# Antibody substitutions against a DUF465 protein

The target is a DUF465 domain-containing protein from Candidatus Manganitrophaceae bacterium.

Target sequence: MMTQDSNASTILREKNYRFRSLEASHLQLEETLEGFARRELLSPKEEIQKKTVQKEKLAAKDMMEEMLRRYQDTGEVNFK

Starting antibody Fv, numbered sequentially along each chain: VH: EVQLQQSGAELVKPGASVKLSCTASGFGSAFPILHWVKQRPEKGLEWIGRIFLVIGKTKYDPKFQDKATITADTSSNTAYLQLSSLTSEDTAVYYCAGSTFGPIDYWGQGTTLTVSS VL: DIQMTQSPASLSASVGETVTITCRASGNIRYNLAWYQQKQGKSPQLLVYNADVLEDGVPSRFSGSGSGTQYSLKINSLQPEDFGSYYCQHNSFDTSTFGGGTKLEIK

Co-folded model of the target and the binder:
Amino acid sequence: MMTQDSNASTILREKNYRFRSLEASHLQLEETLEGFARRELLSPKEEIQKKTVQKEKLAAKDMMEEMLRRYQDTGEVNFK
Amino acid sequence: EVQLQQSGAELVKPGASVKLSCTASGFGSAFPILHWVKQRPEKGLEWIGRIFLVIGKTKYDPKFQDKATITADTSSNTAYLQLSSLTSEDTAVYYCAGSTFGPIDYWGQGTTLTVSS
Amino acid sequence: DIQMTQSPASLSASVGETVTITCRASGNIRYNLAWYQQKQGKSPQLLVYNADVLEDGVPSRFSGSGSGTQYSLKINSLQPEDFGSYYCQHNSFDTSTFGGGTKLEIK
Repeated sequence: MMTQDSNASTILREKNYRFRSLEASHLQLEETLEGFARRELLSPKEEIQKKTVQKEKLAAKDMMEEMLRRYQDTGEVNFK
Repeated sequence: EVQLQQSGAELVKPGASVKLSCTASGFGSAFPILHWVKQRPEKGLEWIGRIFLVIGKTKYDPKFQDKATITADTSSNTAYLQLSSLTSEDTAVYYCAGSTFGPIDYWGQGTTLTVSS
Repeated sequence: DIQMTQSPASLSASVGETVTITCRASGNIRYNLAWYQQKQGKSPQLLVYNADVLEDGVPSRFSGSGSGTQYSLKINSLQPEDFGSYYCQHNSFDTSTFGGGTKLEIK
């Protein structure tokens, strides 16, 4: 449920600094991607970097979603 | 398995510059945040700064902003620490240390820098 | 900018004793506190993260506690391998600060 997910995010953000670190990194990666999206042409090197940033952003999101799921299933806030 | 491999010991003269390296491997799909940490003989740990390797963004402790420059080569997962205008106070072991969005839980072996006339 | 004050700077203790090391932050760090052990000639090793979570493989005689600005590492029943230096660390995504360290020596 959206309310349960929102509450879980708030609890993890307050009590688990790995979750806070993932949120901060995800935001910076998203900002980097928005920079690429504002440009009409990217070099081949820049295209590779964009793909790498996209993969890292997805990995950060997947890690946060796993932490949320584990919190919702067990109530644990302290895990790696 | 995560590993941080640092470059070898350096002996340099005062006033020179030096560039130390740290290569990360074994992080899978997540790219590390690499930190540089100074430890003078019989002294504590001092955080110099860090780099978010995948995007090249750096942050520094203000004490080191005019002494240290952190760069990276993302194609080789290597971070560099350049120290300028060396003095005897720069004689120390320099660690690279890493995390993947959590506590710093990976440490290199350290690089000994000796600044001597 | 968060400053970390660690105490004591040095500590002598005997095997079997219980010791406590403290770390105070200049502002609320919301559990973002780690503890490291450094044995002479070695790199630091993570003991505790998120204030009170033991890293895998760390003996249960180690425990962390605290909140807000005040944090502690407790070592119950000291063993010979526990002597060395201990550091607290505050680590935000952007910056990091170590405490001044505690040298734990055998008495």

Nothing here is measured in a laboratory: all structures and outcomes are computer predictions.

## The heavy-chain loops

The first variant changes heavy aspartate 105 to arginine in CDR-H3, where Asp105 has no steady target contact. The modelled interaction gets weaker, and the complex has no reliable pose. The new positive charge may clash with nearby target Lys80. The starting antibody remains the working design.

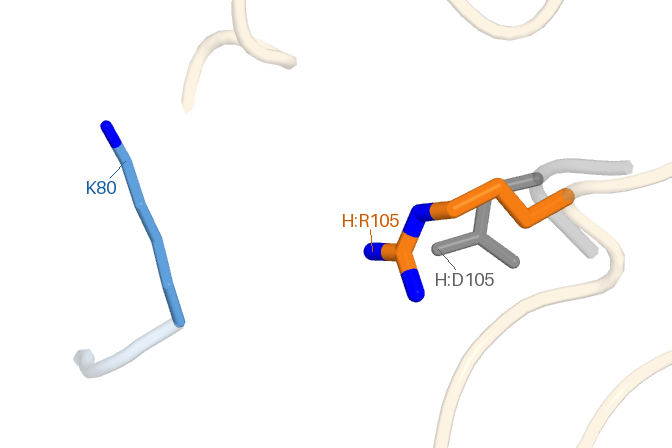
Heavy aspartate 105 to arginine near target Lys80, with the old side chain gray, the new one orange and target residues blue. Dashes in these pictures mark polar contacts in a single prediction; the text goes by what most predictions agree on, which may be fewer bonds.

In CDR-H2, heavy Val54 rests against target Thr52, Val53 and Glu56. Changing this valine 54 to proline leaves predicted binding about the same. Proline keeps only the Glu56 contact, while heavy Phe101 picks up target Ser21. The site seems to tolerate another small nonpolar residue, but valine stays.

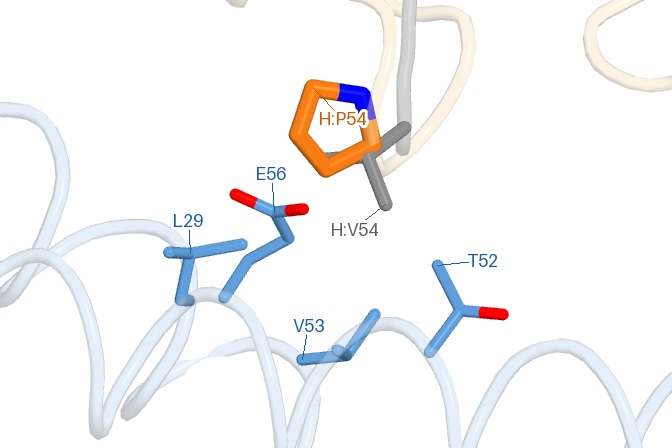
Heavy valine 54 to proline, with target Leu29, Thr52, Val53 and Glu56.

Next comes heavy isoleucine 33 to phenylalanine, at a CDR-H1 position without a consistent target contact. The modelled interaction gets much stronger, and this becomes the working design. Phe33 only grazes target Ser21 and Ser25, and light Arg30 gains packing against target Glu14. These contacts hardly explain so large an effect; the ring may help support the neighboring loops.

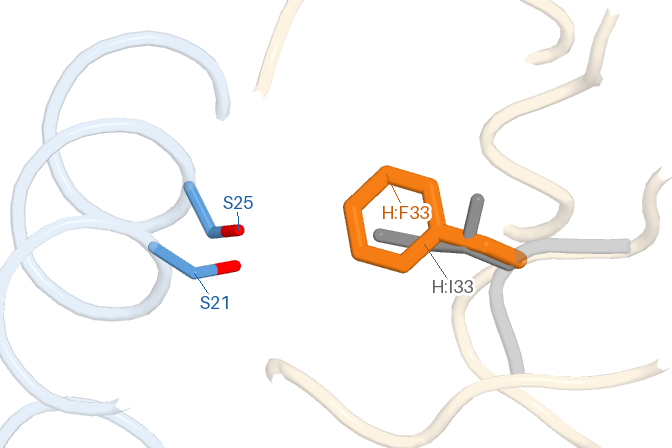
Heavy isoleucine 33 to phenylalanine, with target Ser21 and Ser25.

## The light-chain face

Light Asn32, in CDR-L1, lies against target Tyr17. Substituting asparagine 32 to tyrosine is predicted to impair binding severely. The new ring packs against target Tyr17 and Arg20 and hydrogen-bonds to the Glu14 backbone, but light Arg30 loses target Arg20 and light Tyr31 loses target Lys15. The bulkier residue probably displaces its own loop, so asparagine is kept.

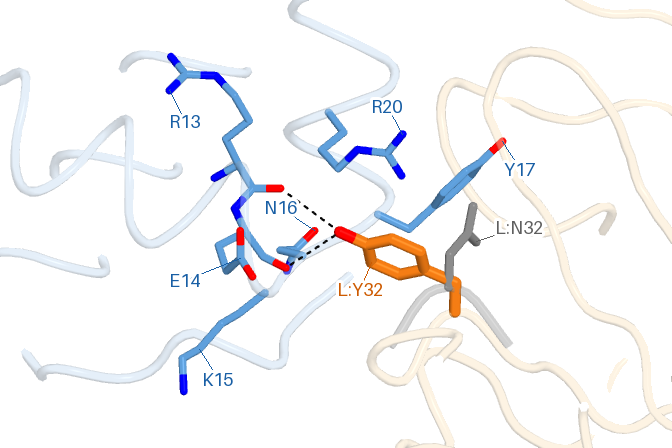
Light asparagine 32 to tyrosine, with target Arg13 through Tyr17 and Arg20.

Light tyrosine 49 to histidine alters a framework residue that brushes target Phe79 and Lys80. The modelled interaction is essentially unchanged. Histidine makes similarly faint contact, with target Arg18 and Phe79, suggesting that little depends on the choice of ring. Tyrosine remains.

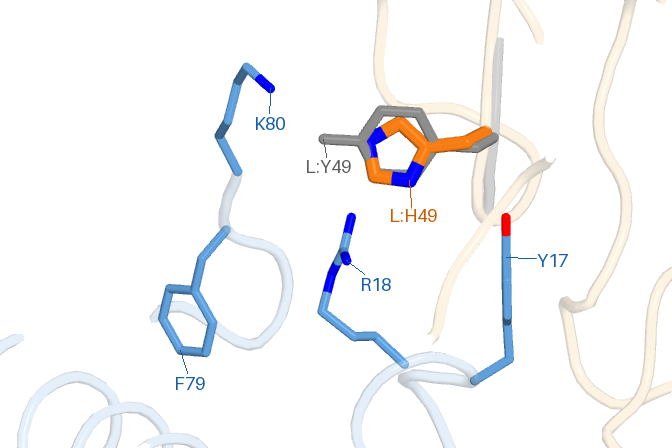
Light tyrosine 49 to histidine, with target Tyr17, Arg18, Phe79 and Lys80.

In CDR-L3, light Phe93 covers target Ala24, Ser25 and Gln28, and its backbone hydrogen-bonds to Tyr17. With phenylalanine 93 to leucine, the modelled interaction weakens, and the variant is dropped. Leucine reaches only Ala24, and light residues 92 and 93 both lose their backbone bonds to Tyr17. A branched side chain may cover this helix surface less well than a flat ring.

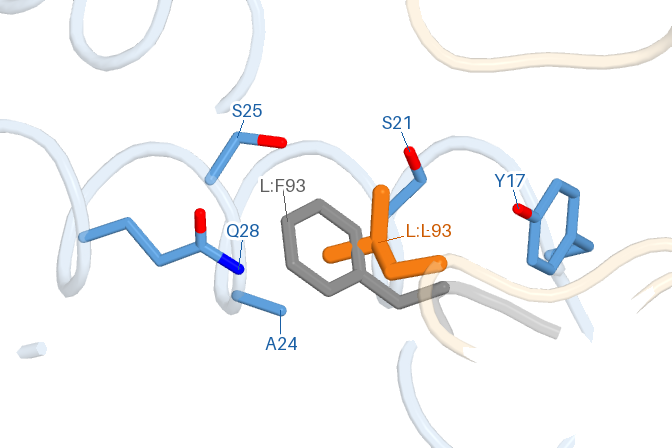
Light phenylalanine 93 to leucine, with target Tyr17, Ser21, Ala24, Ser25 and Gln28.

Light aspartate 56 to asparagine removes a CDR-L2 charge that only just reaches target Lys80. Predicted binding holds level. Asn56 has no steady contact, so this position is probably peripheral, and the working design is unchanged.

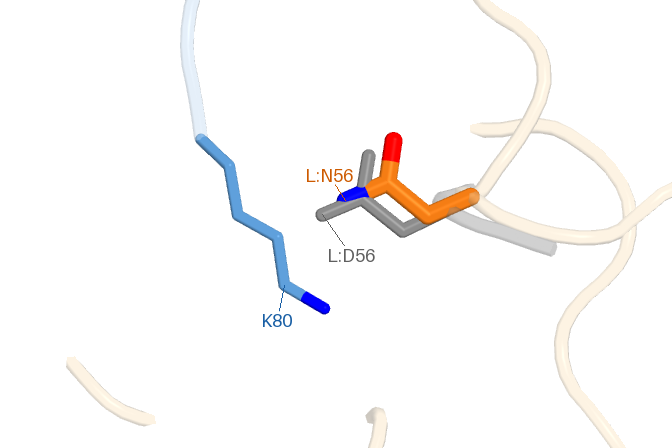
Light aspartate 56 to asparagine, with target Lys80.

## Both chains along the target helices

One variant combines heavy phenylalanine 33 to methionine with light serine 92 to asparagine. Phe33 skims target Ser21 and Ser25, while Ser92 makes a backbone hydrogen bond to target Tyr17. The modelled interaction gets much weaker, and neither substitution is kept. Met33 grazes only Ser25, Asn92 scarcely meets Tyr17, and light Phe93 also loses its bond to Tyr17. Losing the ring, disturbing CDR-L3 or both could be responsible.

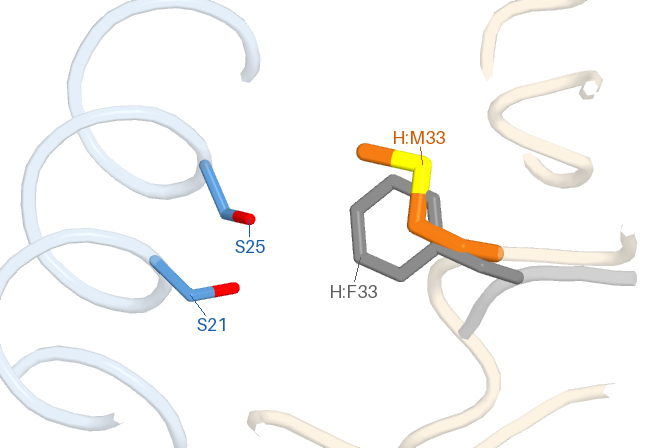
Heavy phenylalanine 33 to methionine, with target Ser21 and Ser25.

Light phenylalanine 93 to tyrosine adds a hydroxyl to the ring lying over target Ala24, Ser25 and Gln28. This is predicted to impair binding, so phenylalanine stays. Tyrosine preserves the same packing and the backbone bond to target Tyr17, leaving the loss unexplained by contacts. A ring alone is apparently not enough.

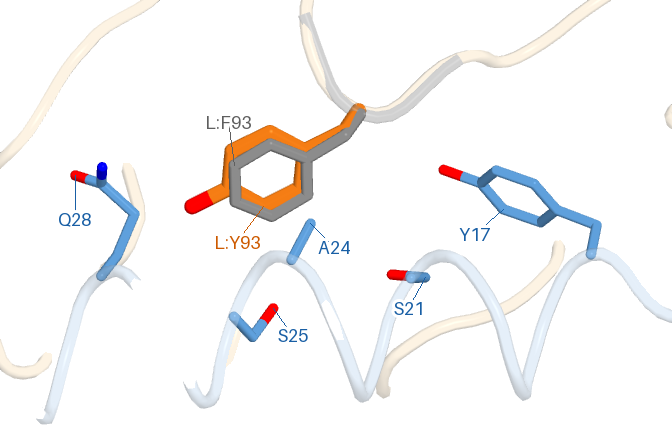
Light phenylalanine 93 to tyrosine, with target Tyr17, Ser21, Ala24, Ser25 and Gln28.

Heavy valine 54 to aspartate is paired with light valine 53 to isoleucine. The heavy valine sits against target Thr52, Val53 and Glu56, with a backbone bond to Gln49; the light valine touches target Asn78. The modelled interaction weakens sharply, no dependable pose emerges, and the pair is discarded. A carboxylate in a snug site beside Glu56 is a plausible cause, although the isoleucine may contribute.

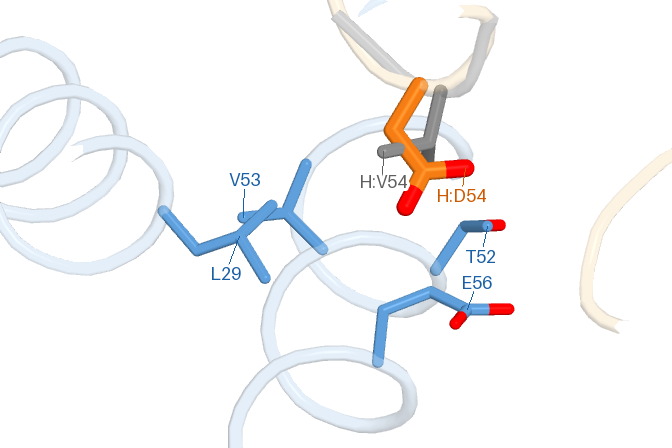
Heavy valine 54 to aspartate, overlaid on the working design's pose, with target Leu29, Thr52, Val53 and Glu56.

Heavy Phe101, in CDR-H3, packs against target Leu22, Ser25 and Met63. Changing phenylalanine 101 to tyrosine is predicted to improve binding, and the working design takes it on. Tyr101 retains those contacts, adds packing and a backbone bond to target Ser21, and hydrogen-bonds to target Glu56. Heavy Ile55 also reaches target Gln28. The site likely suits tyrosine because it offers a nonpolar bed for the ring and a carboxylate for the hydroxyl.

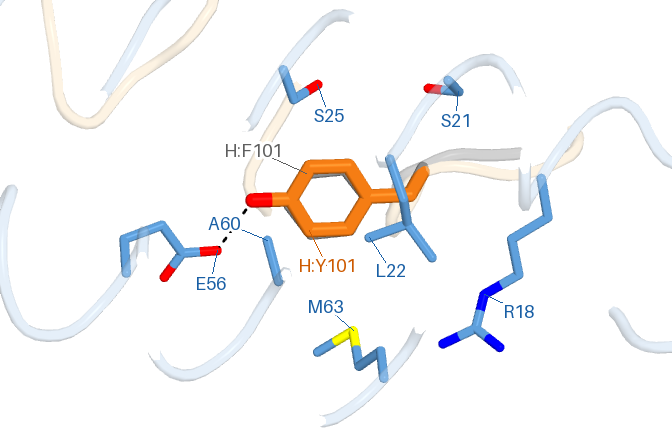
Heavy phenylalanine 101 to tyrosine, with target Arg18, Ser21, Leu22, Ser25, Glu56, Ala60 and Met63.

Light phenylalanine 93 to histidine again replaces the ring over target Ala24, Ser25 and Gln28. The modelled interaction stays about as strong, and phenylalanine is retained. Histidine packs against Ala24 and Ser25 and hydrogen-bonds to Gln28, perhaps offsetting its lost backbone bond to target Tyr17. Taken with leucine and tyrosine, this suggests a preference for a ring no longer than phenylalanine's.

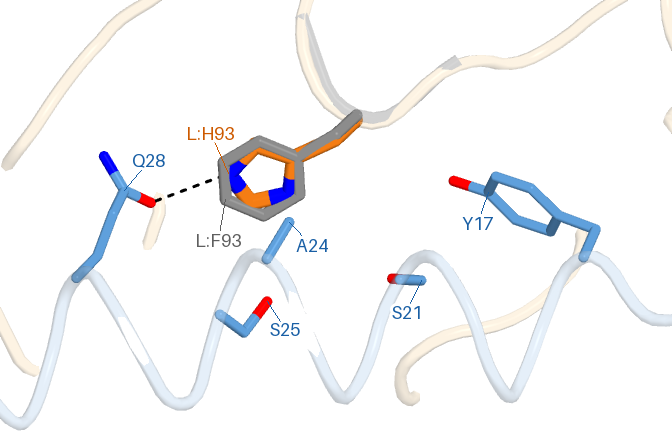
Light phenylalanine 93 to histidine, with target Tyr17, Ser21, Ala24, Ser25 and Gln28.

## Around target Tyr17, Arg18 and the C-terminal tail

Heavy aspartate 105 to glutamate comes with light aspartate 52 to asparagine. Asp105 by now forms a salt bridge with target Lys80, while Asp52 has marginal contact with target Asn78. Predicted binding changes little, and neither is adopted. Glu105 gives up the bridge and brushes target Arg18, whereas Asn52 hydrogen-bonds to Asn78. The effects may cancel, or both may be small.

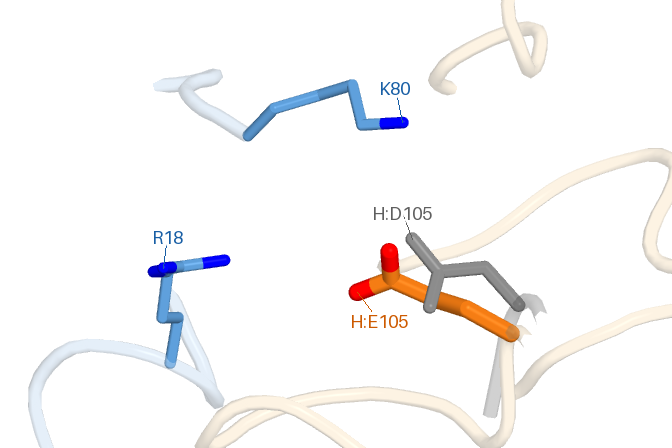
Heavy aspartate 105 to glutamate, with target Arg18 and Lys80.

Another variant joins heavy threonine 100 to aspartate with light valine 53 to alanine. Thr100 just reaches target Arg18, and light Val53 rests on target Asn78. The modelled interaction gets stronger, and both enter the working design. Asp100 forms a salt bridge and a backbone hydrogen bond with Arg18, and Ala53 still touches Asn78. Light Asn91 gains packing against target Tyr17, though heavy Tyr101 stops packing against target Ser21 and light Asn50 loses its bond to target Lys15. The charge pair is an appealing explanation, but neither substitution is tested alone.

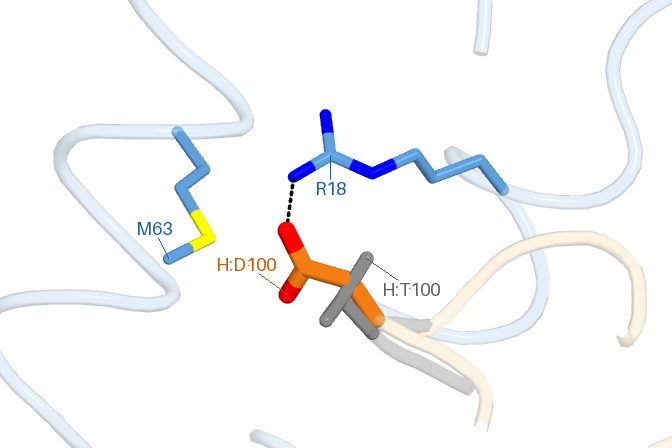
Heavy threonine 100 to aspartate, with target Arg18 and Met63.

Light asparagine 91 to tryptophan and light serine 92 to phenylalanine both sit at target Tyr17, which Asn91 packs against and Ser92 holds through a backbone hydrogen bond. The pair is predicted to impair binding and is set aside. Trp91 packs against Tyr17 and hydrogen-bonds to it, but Phe92 has no stable contact. Two large rings may crowd the loop, though their separate effects are unknown.

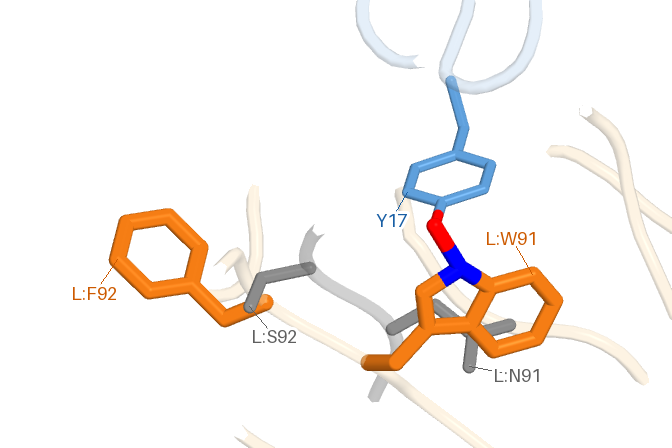
Light asparagine 91 to tryptophan and serine 92 to phenylalanine, with target Tyr17.

## The assembled interface

The best design carries heavy Phe33, Asp100 and Tyr101 with light Ala53. Its modelled interaction is much stronger than the starting antibody's, and the interface is confidently predicted.

Final sequences: VH: EVQLQQSGAELVKPGASVKLSCTASGFGSAFPFLHWVKQRPEKGLEWIGRIFLVIGKTKYDPKFQDKATITADTSSNTAYLQLSSLTSEDTAVYYCAGSDYGPIDYWGQGTTLTVSS VL: DIQMTQSPASLSASVGETVTITCRASGNIRYNLAWYQQKQGKSPQLLVYNADALEDGVPSRFSGSGSGTQYSLKINSLQPEDFGSYYCQHNSFDTSTFGGGTKLEIK

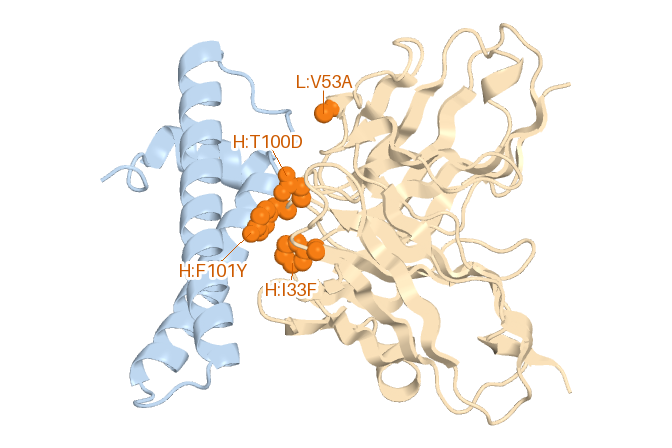
The final complex, with the target pale blue, the antibody pale orange and side chains that differ from the start as orange spheres.

Along the target helices, the predictions favor rings: phenylalanine at heavy 33, tyrosine at heavy 101 reaching target Leu22, Met63 and Glu56, and phenylalanine or histidine at light 93 over target Ala24, Ser25 and Gln28. Heavy 54 appears to suit a small nonpolar residue. Acids at heavy 100 and 105 complement target Arg18 and Lys80, while compact polar residues at light 32, 91 and 92 surround target Tyr17.

The predictions argue against arginine at heavy 105, tyrosine at light 32, and leucine or tyrosine at light 93. More tentatively, since the evidence comes from paired substitutions, they disfavor an acid at heavy 54 and extra bulk at light 91 and 92.